Reshaping an antibody against a NIPSNAP domain protein

The target is a NIPSNAP domain-containing protein from Pseudonocardiaceae, possibly one domain of a longer chain. Its site spans helices and neighboring strands, mixing hydrophobic and charged side chains.

Target sequence: MEFRCIKVRLHPGRRARAVEWMRSFGERYSEAVEAMNNNGLRHEVVFLGSDADGDYLLMMQASDDFAATTRAFLNSTLPIDREALAVLDDIGERGQELPVLVQLHANE

The binder is an antibody Fv with a heavy chain (HC) and a light chain (LC). Numbering is sequential along each chain, and residues without an HC or LC label belong to the target.

Starting design: VH: EVQLLESGGGLVQPGGSLRLSCAASGLSPYLTIMTWVRQAPGKGLEWVSGIRLRDGKTYYADSVKGRFTISRDNSKNTLYLQMNSLRAEDTAVYYCAKEFLFTGFFEYWGQGTLVTVSS VL: DIQMTQSPSSLSASVGDRVTITCRSSQGIEISLAWYQQKPEKAPQSLIYAASRLASGVPSRFSGSGSGTDFTLTISNLQPEDFATYYCQQTLSSSRTFGGGTKVEIK

The two are predicted to dock like this:
């Protein structure tokens, strides 16, 4: 199980759209889980932040194979994934991976 | 798998024009920036230009602004670089590349096409 | 623009050696750094991204480390196919600047 954190810098004025999109997964939870199973994404937690340069998302993810997960996501035909691709393309300016300093698992 | 193949290089006079093409396969239109990177003979790599495939937003290095135009035809899966007002210092092998999402990391590279600008 | 400085510009080593190449950025870039390998007369190939993550298909004898401004590419157990020029690249800013390259030659 590998972990990564991607900081997605948002275009100016896109905070509300990002929040609306993220909250939609609560109402489409089973659909989101199906999409995660399809691409091999095991865990995802998304945080919203701000700094002097604007708003960003922190997308914290876990997968056994991120290369395969990313390819499956990009090629997915599931409606929720097609929406996610379109929204990220619209609201995201650039992505930056952040360092993992420590990885701890209680039951291992 | 993404595959990239450049074409259109050749010999051109200073002040002339040339259009490069990059035939691509295996691309998703989403979260994709396609890029031109060049390498002068015996020199290092230099980023030239990039384009977001879905909305067509373009980016240029200062050294080529106003002279080069990047474009794409999504129906043909082809990236273009129109090079005008060519100078001797534009002599290079030109590579097309695909960024990993929009992170700036060039995950896939073509094999390159040589542009020579000389009298 | 963020300037990238590589050292050395070239080095000679024998098969089986461990070699180390350094890259320094003009300002902090955290782990927004990539490495590429270019064999003679060939296109560059992706090697490492996010300072330490191996690109698909890259042998485990390659490793990357560093954060902030100072970065290192290490090749353990150098093989004949590793004779190449290596480039670092910052991925933080839109200007996509590369280092000047390090040529690894077989002694």
């Amino acid at each position: 199980m590998e972990f990564r954190c991607i900081k997605v810098r948002l275009h100016p004025g896109r905070r509300a759209r990002a929040v609306e999109w993220m909250r939609s997964f609560g109402e489409r939870y089973s659909e989101a889980v199906e999409a995660m199973n399809n691409n091999g994404l095991r865990h995802e937690v998304v945080f919203l932040g701000s700094d002097a340069d604007g708003d960003y998302l922190l997308m914290m993810q876990a997968s056994d194979d991120f290369a395969a997960t990313t390819r499956a996501f990009l090629n997915s035909t599931l409606p929720i994934d097609r929406e996610a691709l379109a929204v990220l393309d619209d609201i995201g300016e650039r992505g930056q991976e952040l360092p993992v300093l420590v990885q701890l698992h209680a039951n291992e | 798998e993404v595959q990239l193949l450049e074409s259109g290089g050749g010999l051109v006079q200073p002040g002339g024009s040339l259009r490069l093409s990059c035939a691509a396969s295996g691309l998703s239109p989403y979260l994709t920036i396609m890029t031109w990177v060049r390498q002068a003979p015996g020199k290092g790599l230099e980023w030239v230009s990039g384009i977001r495939l879905r909305d067509g937003k373009t980016y240029y290095a200062d050294s080529v602004k106003g002279r080069f135009t990047i474009s794409r035809d999504n129906s043909k899966n082809t990236l273009y670089l129109q090079m005008n007002s060519l100078r001797a210092e534009d002599t290079a092998v030109y590579y097309c590349a695909k960024e990993f999402l929009f992170t700036g990391f060039f995950e896939y590279w073509g094999q390159g096409t040589l542009v020579t600008v000389s009298s | 623009d963020i300037q990238m400085t590589q050292s050395p510009s070239s080095l000679s080593a024998s098969v089986g050696d461990r070699v180390t190449i350094t890259c320094r950025s003009s300002q902090g870039i955290e782990i927004s750094l990539a490495w590429y390998q270019q064999k003679p007369e060939k296109a560059p190939q992706s090697l490492i991204y996010a300072a330490s993550r191996l690109a698909s298909g890259v042998p485990s004898r390659f490793s990357g480390s560093g954060s902030g401004t100072d970065f290192t590419l290490t090749i353990s157990n150098l093989q004949p196919e590793d004779f190449a020029t290596y480039y670092c690249q910052q991925t933080l800013s839109s200007s996509r600047t590369f280092g000047g390259g390090t040529k690894v030659e077989i002694k």

Every structure and outcome here is computed, and none is measured. Each variant is compared with the template, the leading design at that point, and its swaps are kept only where stated.

1. What happens with HC L31V and LC A50K? Result: predicted binding is far weaker. In the template, HC Leu31 in CDR-H1 nestles among Leu74, Leu85, Leu88 and Asp89, while LC Ala50 rests against Glu97. The variant cannot be placed reliably, so neither the shorter valine nor the long, charged lysine can be singled out.

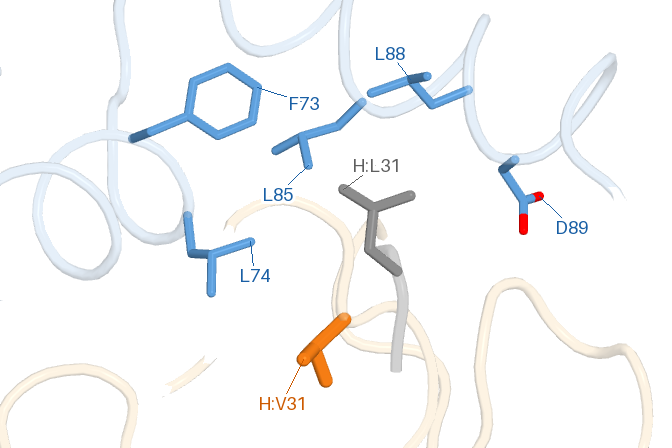
HC L31V near Leu74, Leu85, Leu88 and Asp89, with the old side chain gray, the new one orange and target residues blue. Here and below, any dashes link polar atoms that lie close in one sampled model; a bond that most other predictions lack is treated as absent in the text.

2. How do HC R52E and LC L92Y fare? Result: predicted affinity is lower. HC Arg52 in CDR-H2 forms a salt bridge with Asp89 and hydrogen bonds to the backbone of Asp89, Gly92 and Glu93. Glutamate loses all of this and brings negative charge to an acidic patch, probably outweighing the backbone hydrogen bond that LC Tyr92 adds with Gln96.

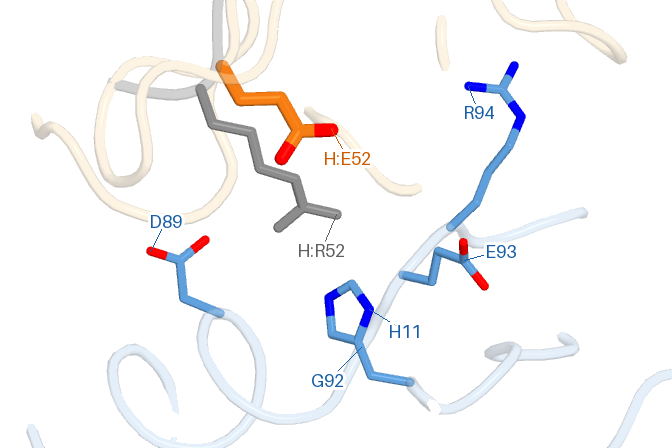
HC R52E near Asp89, Gly92 and Glu93.

3. What about HC Y108W with LC R53F and L92F? Result: the variant is predicted to bind more weakly. LC Arg53 in CDR-L2 pairs with Glu2 and Glu97 and hydrogen-bonds to the Phe3 backbone; phenylalanine just lies against Pro99, a likely source of the loss. LC Phe92 trades Gln96 contact for a backbone bond to Arg94, and HC 108 stays off the target.

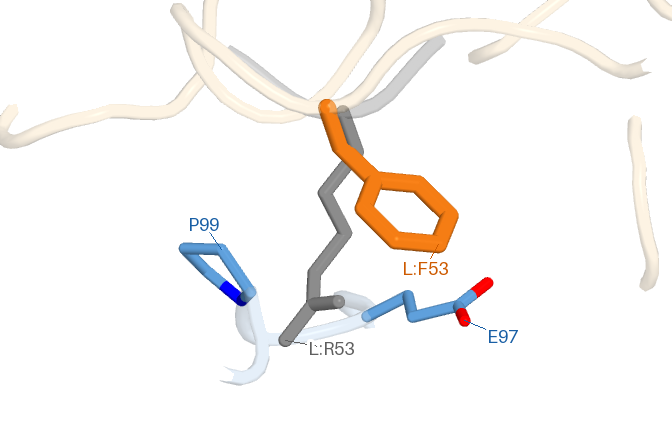
LC R53F near Glu97 and Pro99, with the old binder overlaid on the new pose.

4. What follows from HC G104N and LC E30L? Result: predicted affinity is higher, and this becomes the template. In CDR-H3, asparagine hydrogen-bonds to the Gly95 backbone, which glycine did not engage. In CDR-L1, leucine gives up glutamate's hydrogen bond to Gln96 and grazes Gln96, Leu98 and Pro99. Either the new bond or the removal of an acid near an acidic surface could help.

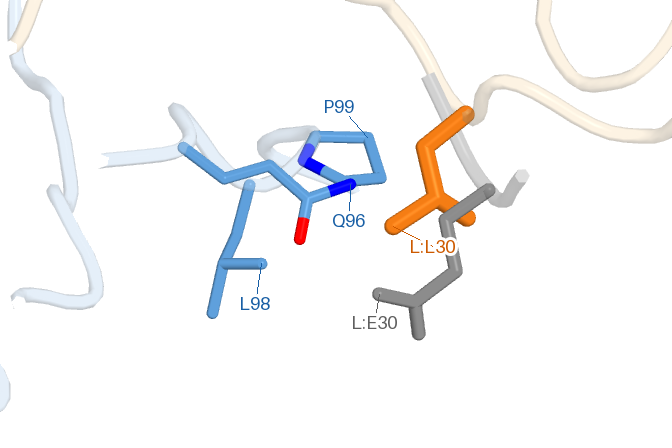
LC E30L near Gln96, Leu98 and Pro99.

5. Where do HC L31T and LC L92F lead? Result: predicted binding is much weaker. Threonine loses leucine's contacts with Leu88 and Asp89, and HC Arg52 lets go of Asp89 and Gly92, though it pairs with Glu93. LC Phe92 gains a backbone bond to Gln96. As in variant 1, a short, branched residue at HC 31 accompanies a large loss, suggesting that leucine's reach matters.

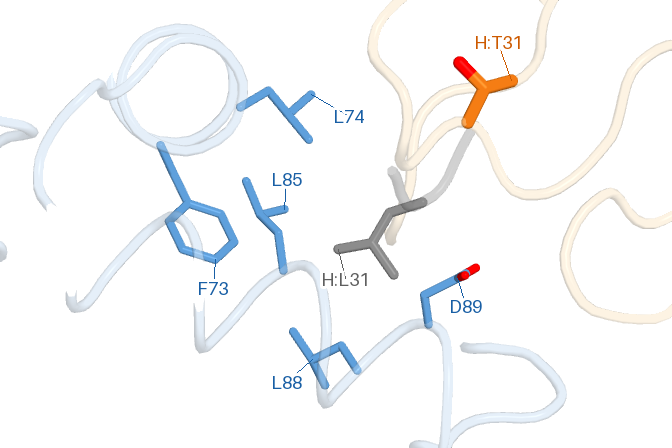
HC L31T near Leu74, Leu88 and Asp89.

6. What do HC Y30F and F102Y do? Result: predicted affinity is about the same. Without its hydroxyl, HC 30 still lies against Leu85, Ala86 and Asp89. HC Tyr102 keeps the CDR-H3 contacts with Ile6, Val8 and Leu88 and adds a hydrogen bond to the Leu88 backbone, which may only repay the cost of burying a polar group.

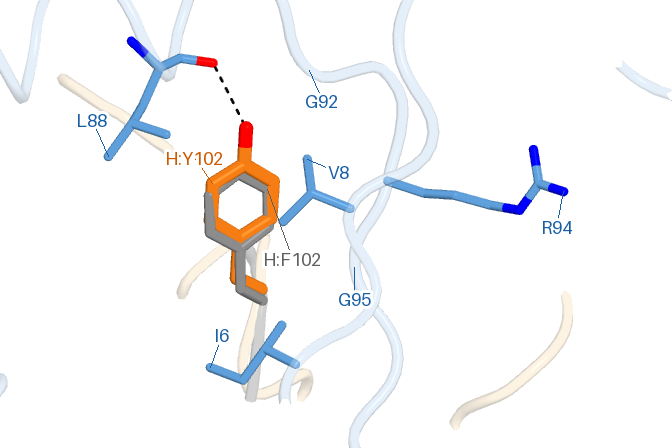
HC F102Y near Ile6, Val8 and Leu88.

7. How does HC L101I compare? Result: it is predicted to be advantageous and joins the template. Leucine only brushes Gly92, Glu93 and Gly95, whereas isoleucine makes a backbone-to-backbone hydrogen bond with Gly95. LC Thr91 and LC Leu92 also gain backbone bonds to Arg94, although LC Arg96 now sits near that like charge. Isoleucine favors an extended backbone, which may suit pairing with a strand.

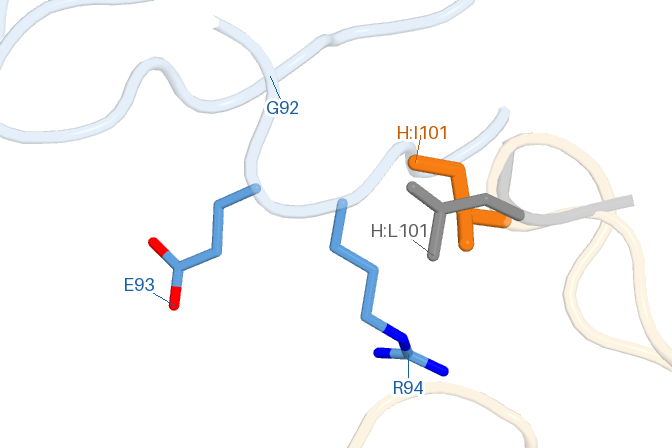
HC L101I near Gly92, Glu93 and Arg94.

8. What is the effect of HC S28N? Result: predicted binding is essentially unchanged. Serine in CDR-H1 skims Leu74, and the longer asparagine hydrogen-bonds to its backbone. At the rim of an interface, such a bond may simply replace one with water.

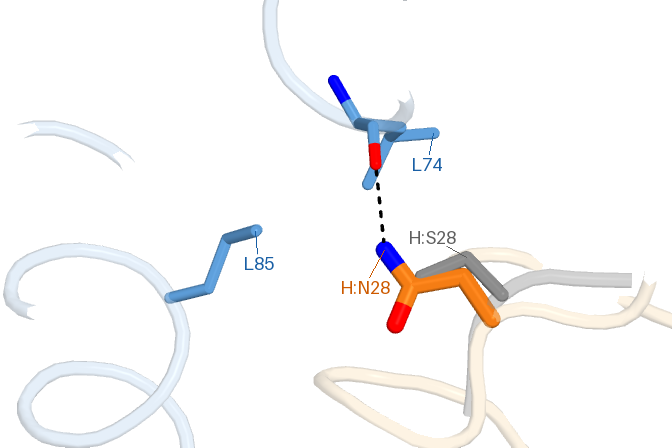
HC S28N near Leu74 and Leu85.

9. What comes of HC F102R and N104Y with LC T91I? Result: the variant is far inferior by the score. No dependable complex emerges, so the cause is uncertain. Arginine would put a charge where HC Phe102 meets hydrophobic Ile6, Val8, Met59 and Leu88. The other swaps alter HC Asn104, bonded to Arg94 and Gly95, and LC Thr91, bonded to Arg94.

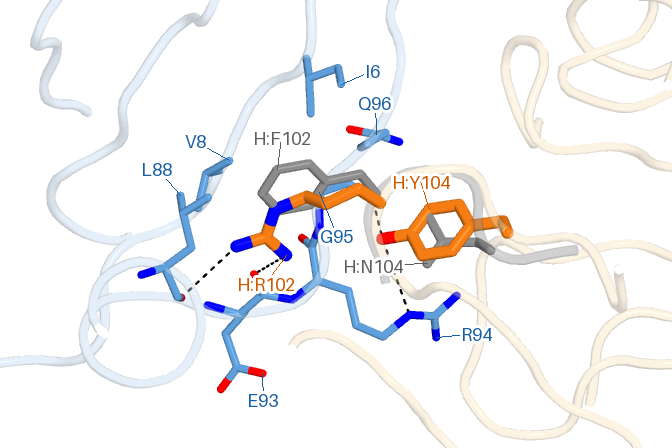
HC F102R and N104Y near Ile6, Val8, Leu88, Arg94 and Gly95.

10. How about LC L30T, Y49E and R53K? Result: predicted affinity is lower. LC Lys53 keeps the Glu97 salt bridge but loses Glu2 and Phe3, suggesting that charge alone cannot replace arginine's broad, hydrogen-bonding tip. Glutamate at framework position LC 49 drops a faint contact with Glu97 and may be repelled by it. LC Thr30, like leucine, makes only glancing contact.

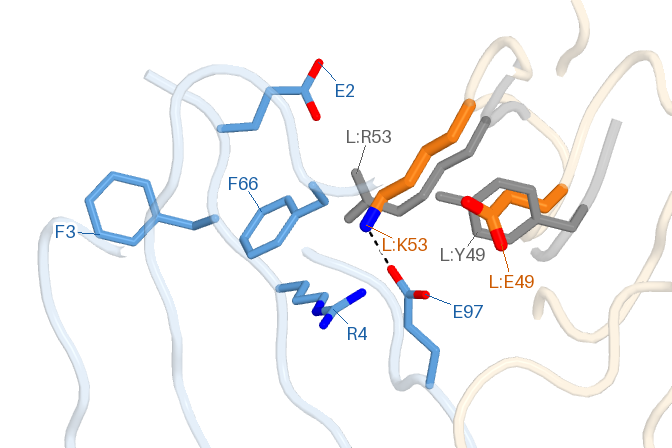
LC R53K and Y49E near Glu2, Phe3 and Glu97.

11. What does LC A55S bring? Result: the swap is predicted to be tolerated, with no clear gain. Neither alanine nor serine at this CDR-L2 position engages the target, so the added hydroxyl has no partner there.

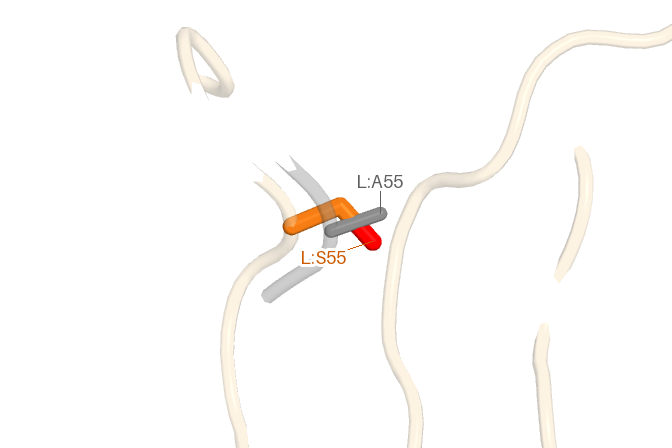
LC A55S, with no target residue close enough to draw.

12. And HC Y30F by itself? Result: predicted affinity holds about level. Phenylalanine loses tyrosine's contact with Arg82 but still covers Leu85, Ala86 and Asp89. The ring seems to do the work on this helix, with the hydroxyl optional.

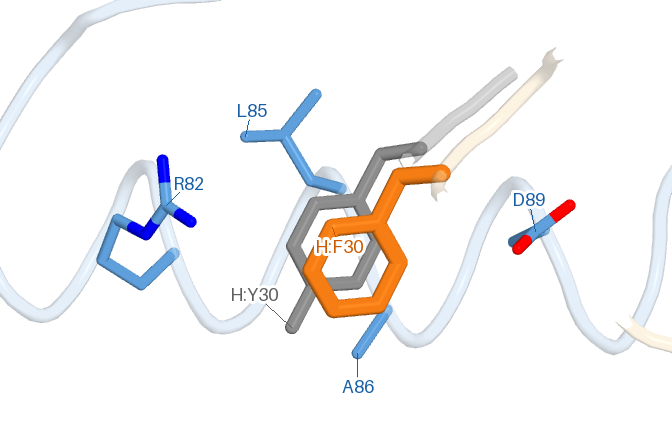
HC Y30F near Arg82, Leu85, Ala86 and Asp89.

13. What happens with HC I101L and N104P? Result: predicted binding is little changed. Both residues lose their hydrogen bonds to Gly95, and proline also loses the one to Arg94. However, HC Leu101 now leans on Glu93 and Arg94, HC Phe102 on Arg94 and Gly95, and HC Thr103 on Ile6. This closer packing may compensate.

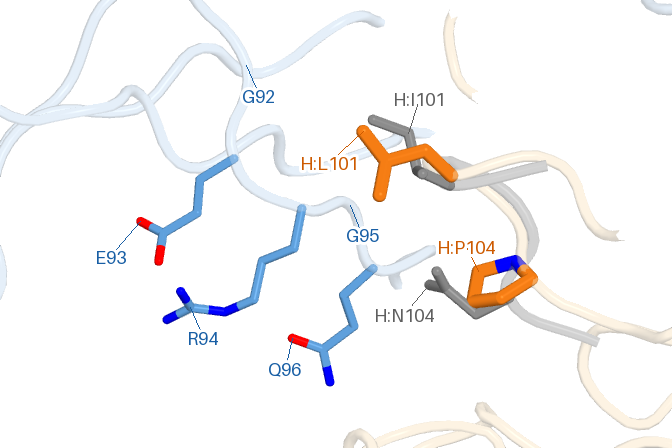
HC I101L and N104P near Glu93, Arg94 and Gly95.

14. How do LC L30F and A50I perform? Result: the variant is predicted to bind more weakly. Phenylalanine settles against Pro99 and isoleucine against Glu97, both closer than before. Yet LC Ile31 loses Glu97 and Leu98, and LC Arg53 loses its Glu2 salt bridge. The added bulk appears to displace useful neighbors.

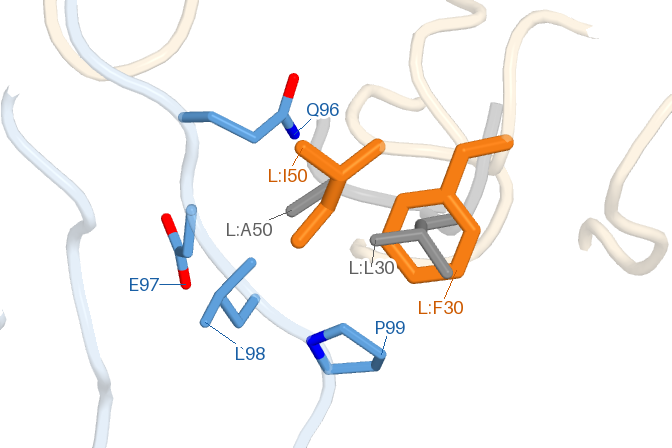
LC L30F and A50I near Glu97, Leu98 and Pro99.

15. What does HC F100A do? Result: this lone swap is predicted to be damaging. The CDR-H3 phenylalanine covers Thr70 and Leu74, which alanine cannot reach. HC Ile101 takes over those contacts but loses its Gly95 bond, and HC Phe102 slips off Val8. Despite a new salt bridge from HC Glu99 to Arg94, the loop seems to need the ring's support.

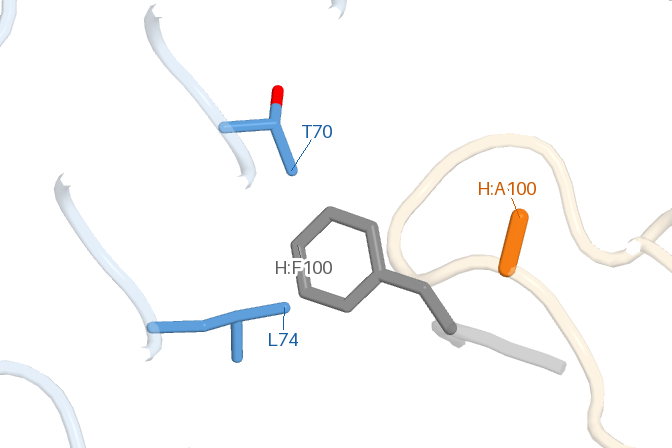
HC F100A near Thr70 and Leu74.

16. What about HC F100Y and F102L with LC S94R? Result: predicted binding is stronger, and all three enter the template. HC Tyr100 keeps a ring against Thr70 and Leu74. HC Leu102 stays hydrophobic but holds only Val8 of phenylalanine's partners. LC Arg94 in CDR-L3 reaches the target where serine did not, though it meets the like-charged target Arg94. These contacts do not readily explain the gain.

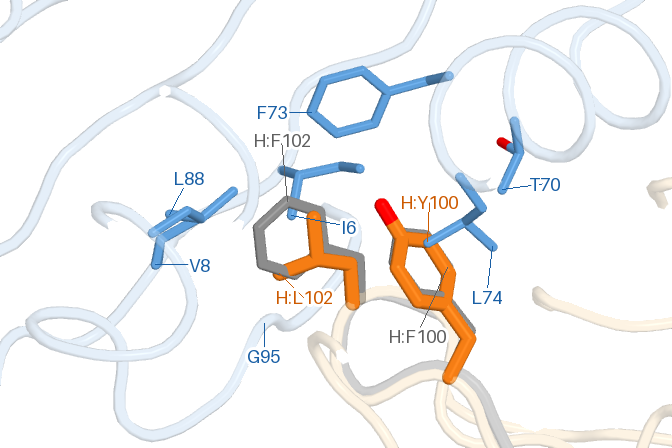
HC F102L and F100Y near Ile6, Val8, Thr70 and Leu74.

17. How do HC D55S and K57S fare with LC S52Y? Result: predicted affinity is higher, and the swaps are kept. Neither CDR-H2 position contacts the target before or after, while LC Tyr52 newly grazes Glu97 and Val100. HC Arg54 shifts its salt bridge from Asp90 to Asp89, and HC Arg52 regains a bond to the Glu93 backbone. The benefit may be indirect and cannot be assigned to one swap.

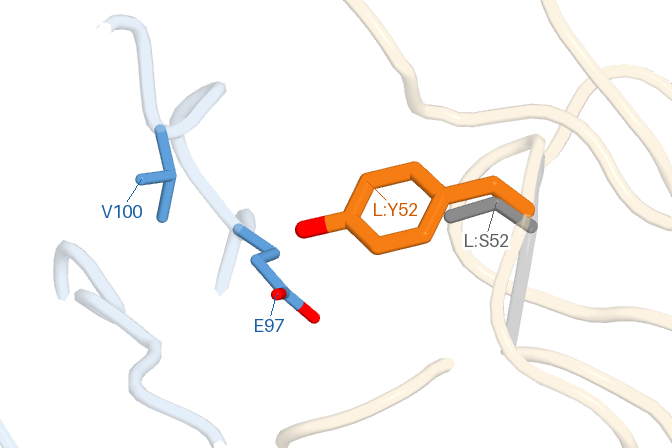
LC S52Y near Glu97 and Val100.

Variant 17 is the best overall, far superior to the start by the score, with a confidently modelled interface. It carries HC D55S, K57S, F100Y, L101I, F102L and G104N, plus LC E30L, S52Y and S94R. In its final model, LC Arg94 forms a salt bridge with Glu93.

Final design: VH: EVQLLESGGGLVQPGGSLRLSCAASGLSPYLTIMTWVRQAPGKGLEWVSGIRLRSGSTYYADSVKGRFTISRDNSKNTLYLQMNSLRAEDTAVYYCAKEYILTNFFEYWGQGTLVTVSS VL: DIQMTQSPSSLSASVGDRVTITCRSSQGILISLAWYQQKPEKAPQSLIYAAYRLASGVPSRFSGSGSGTDFTLTISNLQPEDFATYYCQQTLSRSRTFGGGTKVEIK

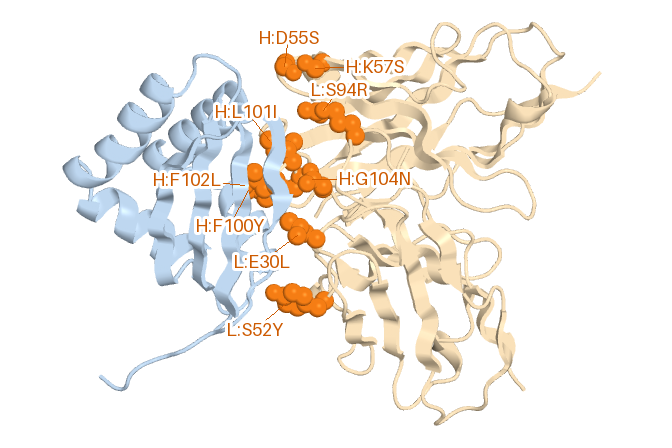
The final complex, with the target pale blue, the binder pale orange and side chains that differ from the start as orange spheres.

The predictions favor arginines facing the target's acids: HC 52 and 54 at Asp89, and LC 53 between Glu2 and Glu97. On the helices, they favor leucine at HC 31 and aromatic rings at HC 30 and 100. Along the strands, they favor a hydrophobic HC 102 near Ile6 and Val8, with HC Ile101 and HC Asn104 bonding to Gly95, although leucine and proline together do about as well there.

The clearest thing to avoid is stripping the ring from HC 100. The other cautions come from combined swaps: shortening HC 31, replacing HC Arg52 or LC Arg53, charging HC 102, and adding bulk at LC 30 and 50. An extra hydrogen bond or contact is not in itself enough to raise predicted affinity.